# Mutating a nanobody against a phage integrase domain

The starting design is a 126-residue nanobody modelled against a largely helical site on a phage integrase SAM-like domain-containing protein from Flavobacterium. Every structure and effect described here is computed, not measured.

Target: MLISIFQYHNNKIKELVGKEYAPGTLELYKTSLSHTIEFLQWKYKVSDIEINKIDRAFITEYEFWLRSVRNCANNTAVKYIKNFSEIMKLCLAND

Starting nanobody: EVQLVESGGGLVQAGDSLRLSCTASGRTSSDYVTAWFRQAPGKEREFVSVIWLLSGGTDYADSVRGRFSISADSAKNTVYLQMNSLKPEDTAVYYCAVVDINNVGNVRKPEDYQHWGQGTQVTVSS

Predicted structure:
Amino acid sequence: MLISIFQYHNNKIKELVGKEYAPGTLELYKTSLSHTIEFLQWKYKVSDIEINKIDRAFITEYEFWLRSVRNCANNTAVKYIKNFSEIMKLCLAND
Amino acid sequence: EVQLVESGGGLVQAGDSLRLSCTASGRTSSDYVTAWFRQAPGKEREFVSVIWLLSGGTDYADSVRGRFSISADSAKNTVYLQMNSLKPEDTAVYYCAVVDINNVGNVRKPEDYQHWGQGTQVTVSS
């Protein structure tokens, strides 16, 4: 499940703030988590989603939502998508 | 650890407005998802509104959408619920609740919130 893995990853980053991660890095991941939760509620009316149901259409709609509904600046939306992609890579690596 | 205190309730007439406040003290955090719930006599707690403090995003129950507005003042550690065009059906005890974004499940379910205020009574007479 995407949100639970994202939450797990953020809690691991939190343990490493000041060592391997700047405090601002954790804040970006937490904000990305918030937007992901909000998008799932907005688009699908669900609190979480299975990783195998995340396809290219999902990513395209999420990026559109960030730019249009949340009115994120271009560079900010890119950062949120990058953080989301890192979580997806971790999900695929661990099943 | 975090304490929540609601205020601003009272007795009003249909069509009136009220603003509720939820002030946090102790271990406050911008990581909180903050929600308002309400409970009418003999009914279960019902979702009213939510704000994601990190992003500023908001959502509302359909029954209050367009009439209620949730906002935050981070400098005061306070979340507000502006209630306009009040109806007798809005009569309830209103509670604020918080949960850390890293622990949240379903934002519309009361059981997924970690900390609750004591509630403030809102009574709307016809």

Numbering is sequential along each chain, not by an antibody scheme. The binder touches the target through CDR1 (Asp31), CDR2 (Trp52, Leu54, Ser55) and CDR3 (Ile101, Asn102, Val104). Each variant is built on and compared with the incumbent, the best design so far.

## V104M + G105E

In CDR3, Val104 hydrogen-bonds through its backbone to the target's Gln7, and Gly105 grazes the target's Ser47. Should these mutations raise or lower predicted binding?

Result: Lower it sharply, most likely. No reliable pose emerges. The loop may lack room for longer side chains, though either mutation could be responsible.

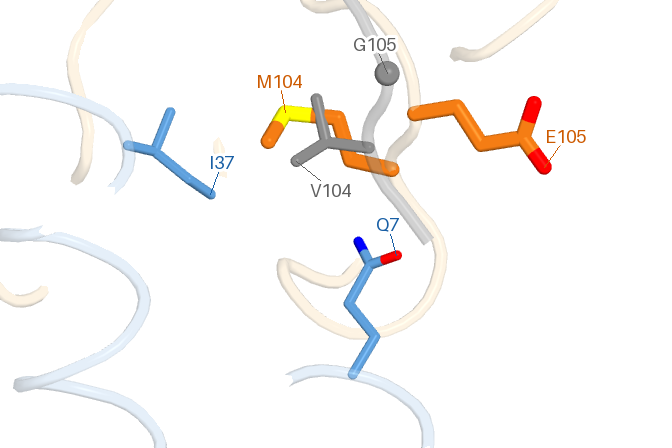
V104M + G105E near target Gln7 and Ile37, with old side chains gray, new ones orange and target residues blue. Here and below, any dashes link polar atoms that lie close in one sampled model; the text goes by what most predictions agree on, which may be fewer bonds.

## W52D + G57E

In CDR2, Trp52 packs against the target's Ile37 and Glu38, while Gly57 brushes its Glu38 and Arg70. Is this pair expected to enhance or reduce affinity?

Result: Expected to reduce it greatly. The model finds no dependable placement. Losing the ring and bringing two acids near Glu38 are both plausible causes.

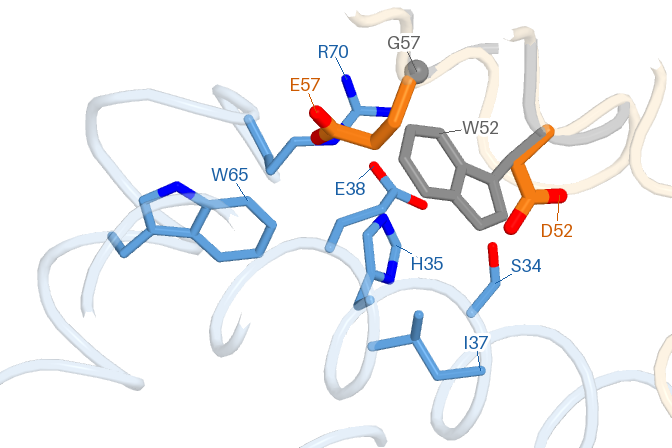
W52D + G57E laid onto the incumbent's pose, near target Ile37, Glu38 and Arg70.

## W52Y

A smaller aromatic replaces Trp52 against the target's Ile37 and Glu38. Would you expect this to help engagement?

Result: Yes, it should help. Tyr52 keeps both contacts, and the binder's Asn106 now rests on the target's Ser47. The smaller ring may let the binder settle more closely. W52Y joins the incumbent.

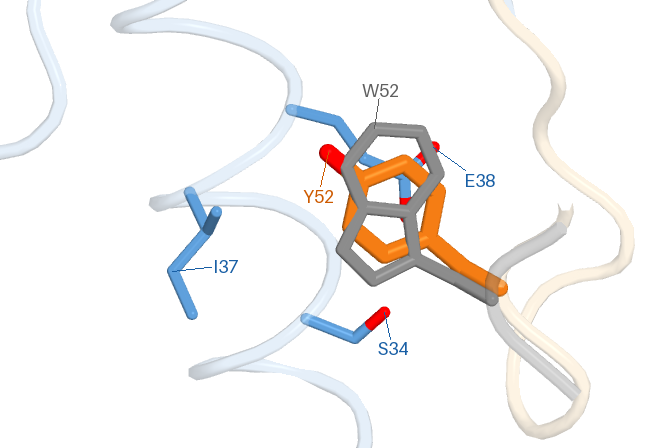
W52Y beside target Ser34, Ile37 and Glu38.

## D31E + R108Y

Asp31 packs against and forms a salt bridge with the target's Lys30, close to the like-charged Glu27. CDR3's Arg108 skims the target's Gln41. Would these mutations make the binder better?

Result: Probably not; it looks worse, and its pose is uncertain. Glutamate keeps the charge, so its extra length or the new ring at 108 may be responsible.

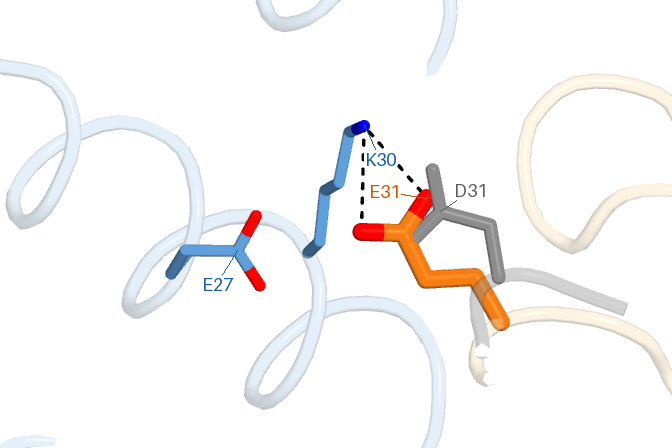
D31E beside target Glu27 and Lys30.

## L54I + N103Q

Leu54 leans on the target's Lys30, and CDR3's Asn103 only grazes the target's Gln7. Tighter or looser predicted binding?

Result: Tighter, in the model. Ile54 packs against the target's Lys30 and Thr31, and the binder's Ser55 gains a hydrogen bond to the target's Ser34. Gln103 stays peripheral. Better CDR2 fit is a plausible reason, although neither mutation is isolated. Both join the incumbent.

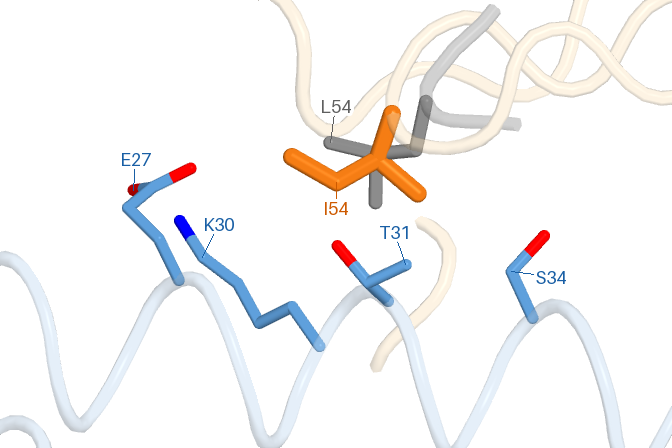
L54I among target Glu27, Lys30, Thr31 and Ser34.

## Y52R + I101F

Tyr52 covers the target's Ile37 and Glu38. Ile101 nestles against the target's Leu33, Ser34 and Ile37, with a backbone hydrogen bond to Gln7. Should predicted binding rise or fall?

Result: Fall steeply, most likely. No convincing complex forms. Charge at 52 or bulk at 101 could disrupt their shared packing around Ile37.

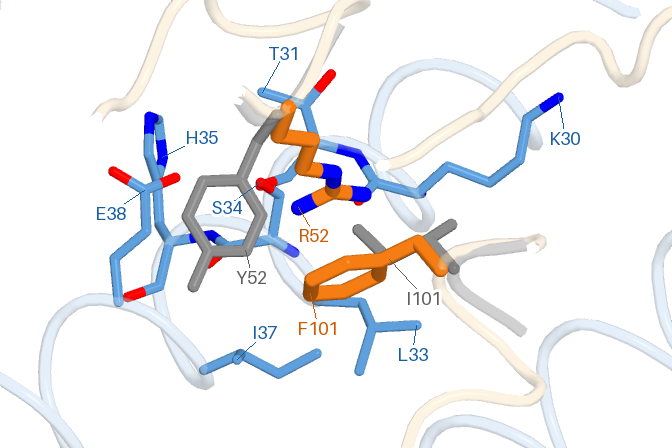
Y52R + I101F laid onto the incumbent's pose, near target Leu33, Ser34, Ile37 and Glu38.

## Q103V

Gln103 makes only glancing contact with the target's Gln7. Is valine expected to enhance or reduce affinity?

Result: Expected to do neither. Val103 is just as marginal, suggesting that this side chain contributes little. The incumbent keeps Gln103.

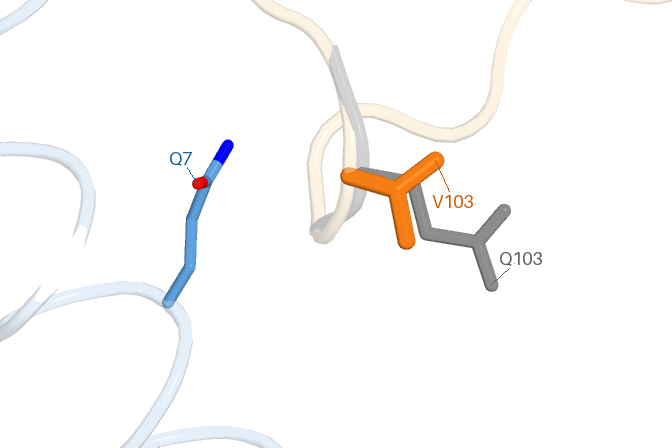
Q103V near target Gln7.

## S30D + N102Y

CDR1's Ser30 brushes the target's Glu27, and Asn102 hydrogen-bonds to the target's Asn10. Would you expect these mutations to help engagement?

Result: No, they should hinder it. Tyr102 packs against the target's Asn10, Asn11, Lys14 and Lys30 and makes a backbone hydrogen bond to Gln7, but loses the bond to Asn10. Asp30 has no stable contact, and the binder's Ile54 and Asn106 leave the target's Thr31 and Ser47. The ring, or repulsion between Asp30 and Glu27, may shift the binder.

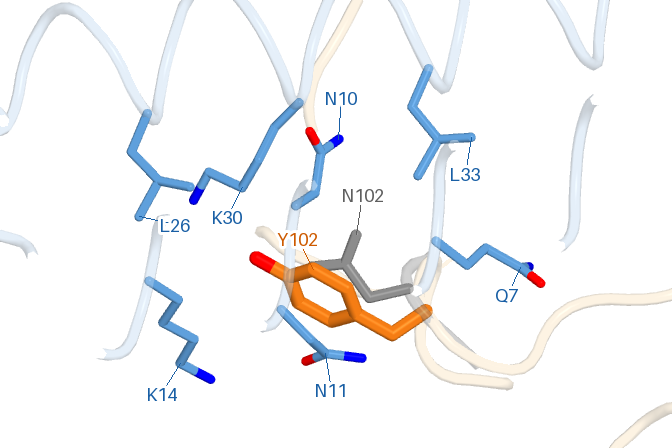
N102Y among target Gln7, Asn10, Asn11, Lys14 and Lys30.

## Y52Q + R108K

Tyr52 lies against the target's Ile37 and Glu38, and Arg108 skims its Gln41. Would these mutations make the binder better?

Result: Probably not; it looks far worse. Gln52 hydrogen-bonds to the target's Ser34 and packs against Ser34 and Ile37, but leaves Glu38, as does the hydrogen bond from the binder's Ser55. Lys108 remains marginal. The new bonds may be poor compensation for a ring, though the mutations are not separated.

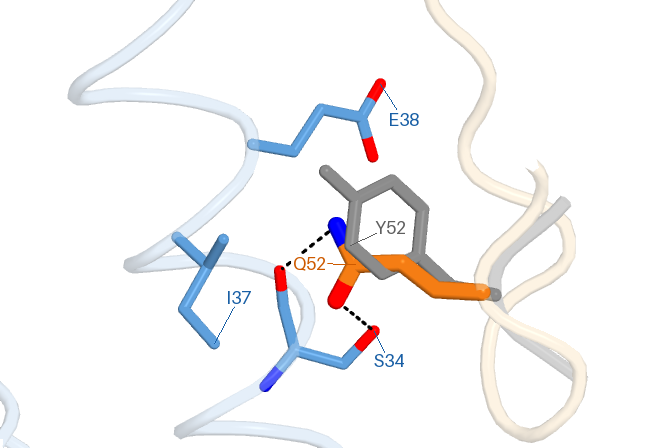
Y52Q beside target Ser34, Ile37 and Glu38.

## S55P + I101M

Ser55 hydrogen-bonds to the target's Ser34, Glu38 and Arg70, while Ile101 packs against its Leu33, Ser34 and Ile37. Tighter or looser predicted binding?

Result: Much looser in the model, with no trustworthy pose. Proline removes the hydroxyl and constrains the backbone, and methionine gives up a branched shape; either might matter.

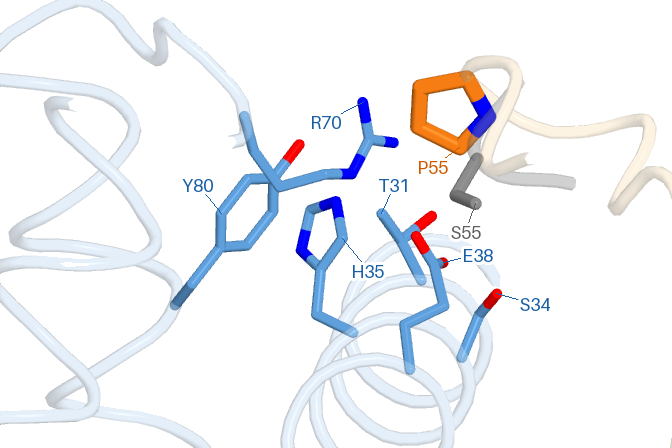
S55P laid onto the incumbent's pose, near target Ser34, His35, Glu38 and Arg70.

## N102D

Asn102 hydrogen-bonds to the target's Asn10. Should an acid of similar size raise or lower predicted binding?

Result: Neither; binding is likely unchanged. Asp102 keeps the bond, packs against Asn10 and adds a salt bridge to the target's Lys30. The cost of shedding water from the charges may cancel the gain. Asn102 stays.

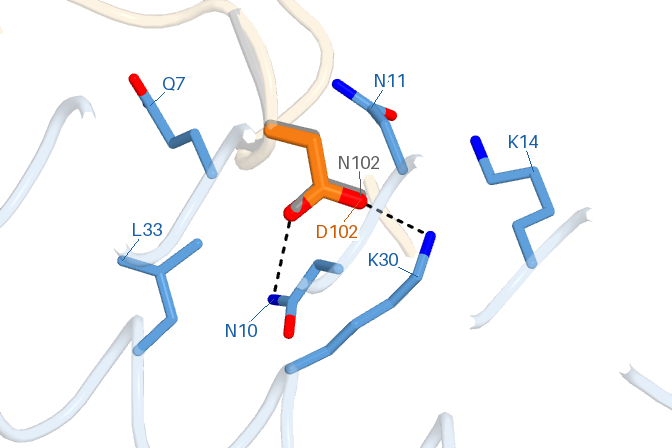
N102D near target Asn10, Lys14 and Lys30.

## Y52K + N106M

Tyr52 packs against the target's Ile37 and Glu38, and CDR3's Asn106 against its Ser47. Is this pair expected to enhance or reduce affinity?

Result: Expected to reduce it greatly, with no settled pose. Lysine could in principle pair with Glu38, but it lacks a ring's flat surface. Met106 may also contribute.

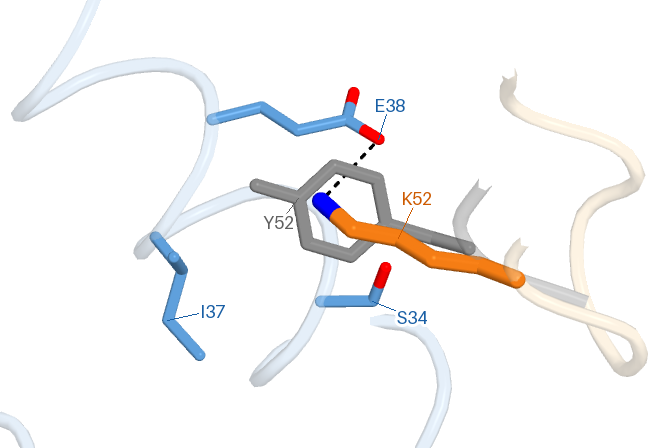
Y52K beside target Ser34, Ile37 and Glu38.

## S55G + V107W

Ser55 bonds to the target's Ser34, Glu38 and Arg70, while CDR3's Val107 just reaches its Ile37. Would you expect these mutations to help engagement?

Result: No, they should hinder it severely. The binder cannot be placed reliably. Glycine has no hydroxyl to offer, and tryptophan may crowd the interface.

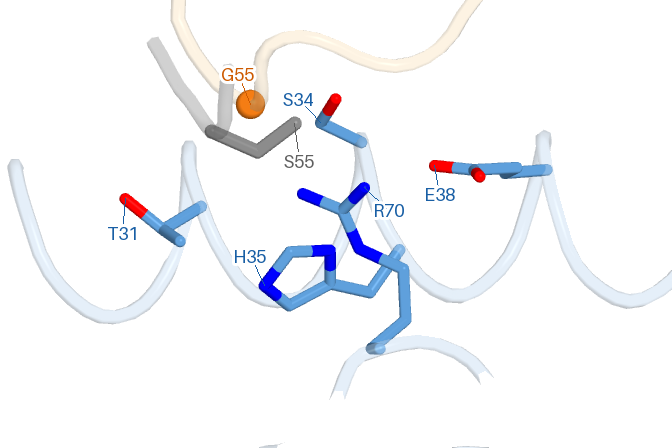
S55G near target Ser34, Glu38 and Arg70.

## I54T

Ile54 packs against the target's Lys30 and Thr31. Would threonine make the binder better?

Result: Probably not; it looks worse. Thr54 hydrogen-bonds to the target's Ser34 but loses both packing contacts, suggesting that it is too short to cover this patch.

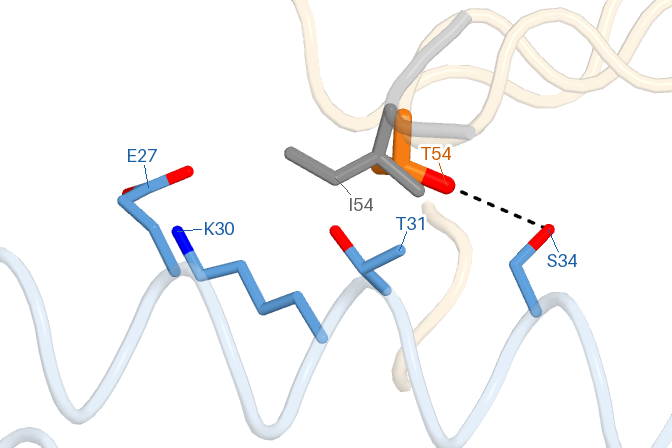
I54T near target Lys30, Thr31 and Ser34.

## Y52T + N106T

Tyr52 rests on the target's Ile37 and Glu38, and Asn106 on its Ser47. Tighter or looser predicted binding?

Result: Far looser in the model, and the pose is unresolved. Every non-aromatic residue tried at 52 accompanies a large drop. That suggests the ring matters, although each comes with a second mutation.

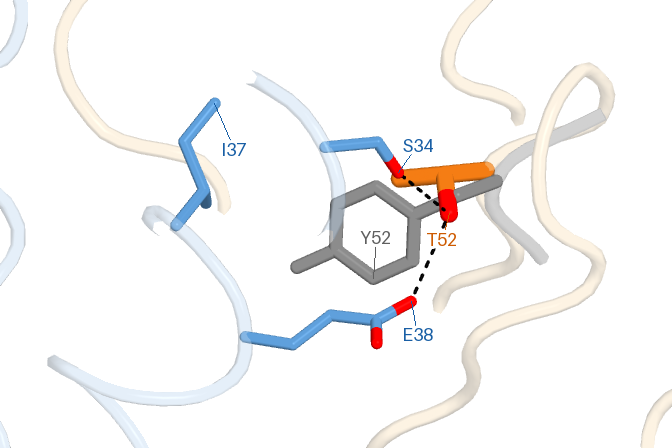
Y52T beside target Ser34, Ile37 and Glu38.

## I54Q + S55T

Ile54 covers the target's Lys30 and Thr31, and Ser55 bonds to its Ser34, Glu38 and Arg70. Should these mutations raise or lower predicted binding?

Result: Raise it, most likely. Gln54 packs against the target's Lys30, Thr31 and Ser34 and hydrogen-bonds to Glu27 and Thr31. Thr55 gives up the Ser34 bond but keeps one to Glu38 and a backbone bond to Arg70, while packing against Thr31 and His35. Together they seem to combine polar bonds with close packing. Both join the incumbent.

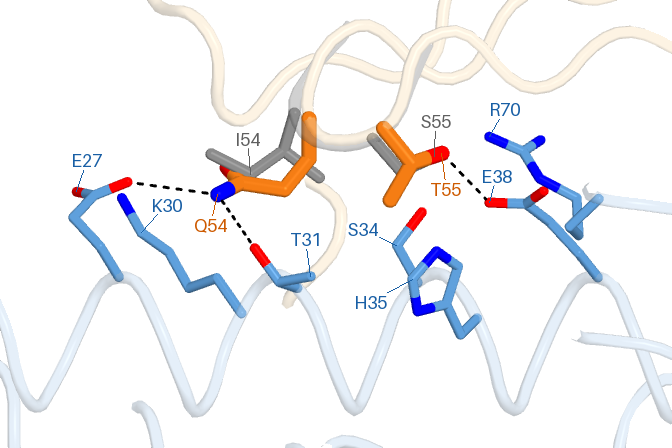
I54Q + S55T among target Glu27, Lys30, Thr31, His35, Glu38 and Arg70.

## T55Y + G56E

Thr55 sits against the target's Thr31 and His35 and bonds to Glu38 and Arg70. CDR2's Gly56 brushes that same Arg70. Is this pair expected to enhance or reduce affinity?

Result: Expected to reduce it greatly. The binder adopts a different pose, with Tyr55 on the target's Ile3 and Ile37 and Glu56 grazing its Lys14 and Lys30. The original site may not accommodate the added bulk.

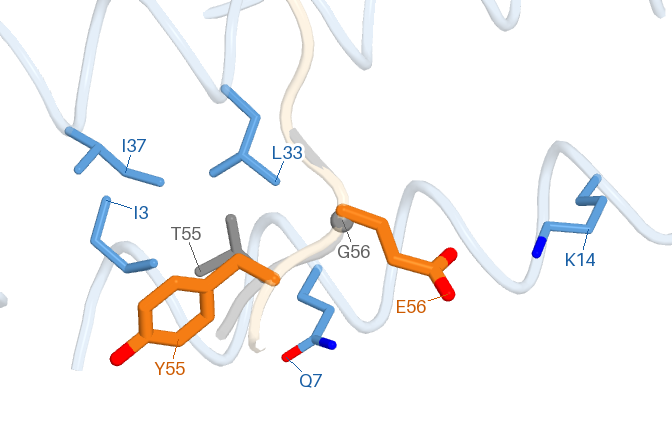
T55Y + G56E near target Ile3, Lys14 and Ile37, with the incumbent laid onto the variant's pose.

## G57T + G105V

Gly57 lightly touches the target's Glu38 and Arg70, and Gly105 its Ser47. Would you expect these mutations to help engagement?

Result: No, they should hinder it badly. Thr57 packs against Glu38 and hydrogen-bonds to it and Arg70, Val105 stays marginal, and the binder's Thr55 leaves the target's Thr31. These contacts hardly explain so large a drop; either loop may need glycine's backbone freedom.

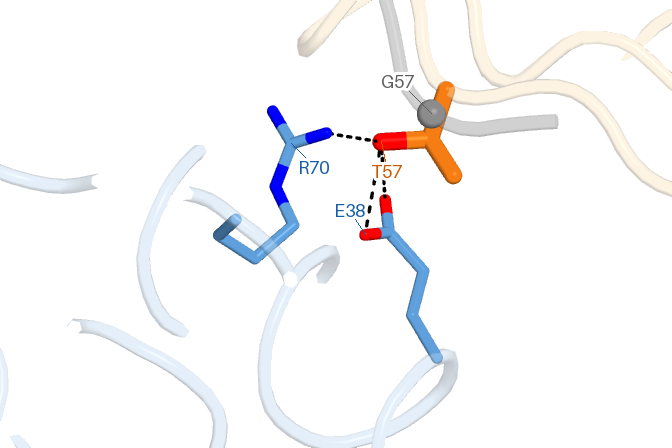
G57T beside target Glu38 and Arg70.

## G57W + Q103T

Gly57 skims the target's Glu38 and Arg70, and Gln103 its Gln7. Would these mutations make the binder better?

Result: Probably not; it looks much worse. Trp57 packs against the target's Glu38, Trp65, Val69 and Arg70, but the binder's Gln54 and Thr55 both lose packing on the target's Thr31. Thr103 remains peripheral. Since 103 tolerates valine, displacement of CDR2 by tryptophan is the likelier cause.

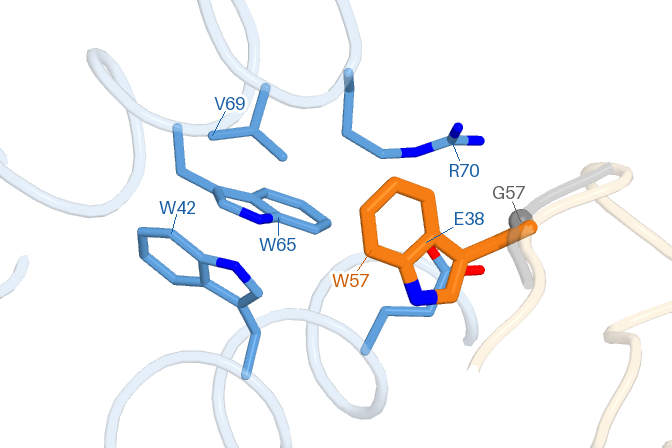
G57W among target Glu38, Trp65, Val69 and Arg70.

## The final design

The best design carries W52Y + L54Q + S55T + N103Q. It has a confidently modelled interface and is predicted to bind far better than the start.

Final nanobody: EVQLVESGGGLVQAGDSLRLSCTASGRTSSDYVTAWFRQAPGKEREFVSVIYLQTGGTDYADSVRGRFSISADSAKNTVYLQMNSLKPEDTAVYYCAVVDINQVGNVRKPEDYQHWGQGTQVTVSS

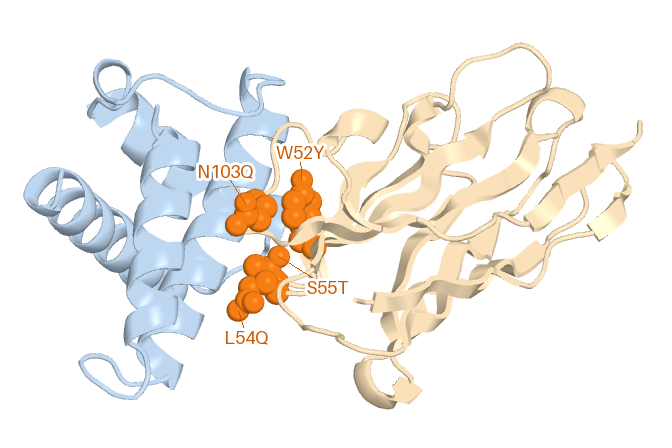
The final complex, with the target pale blue, the binder pale orange and side chains that differ from the start as orange spheres.

## What this target wants

The predictions favor an aromatic at binder position 52, preferably tyrosine, over the target's Ile37 and Glu38. Position 54 seems to need enough length to pack against the target's Lys30 and Thr31, and 55 a small hydroxyl-bearing side chain that bonds to Glu38. Glutamine with threonine is the best pairing tried.

The favored design also keeps Asp31, which forms salt bridges with the target's Lys14 and Lys30, and Ile101 against the target's Leu33, Ser34 and Ile37. Backbone bonds from 101 and 104 hold the target's Gln7, and Asn106 rests on its Ser47. Asparagine or aspartate at 102 suits the target's Asn10, while 103 appears tolerant.

The predictions disfavor losing the ring at 52, adding bulk at 55, and replacing Ile101 or the glycines at 56, 57 and 105, though all of that evidence comes from paired mutations. New contacts appear to be worth little when they cost the packing against the target's Thr31.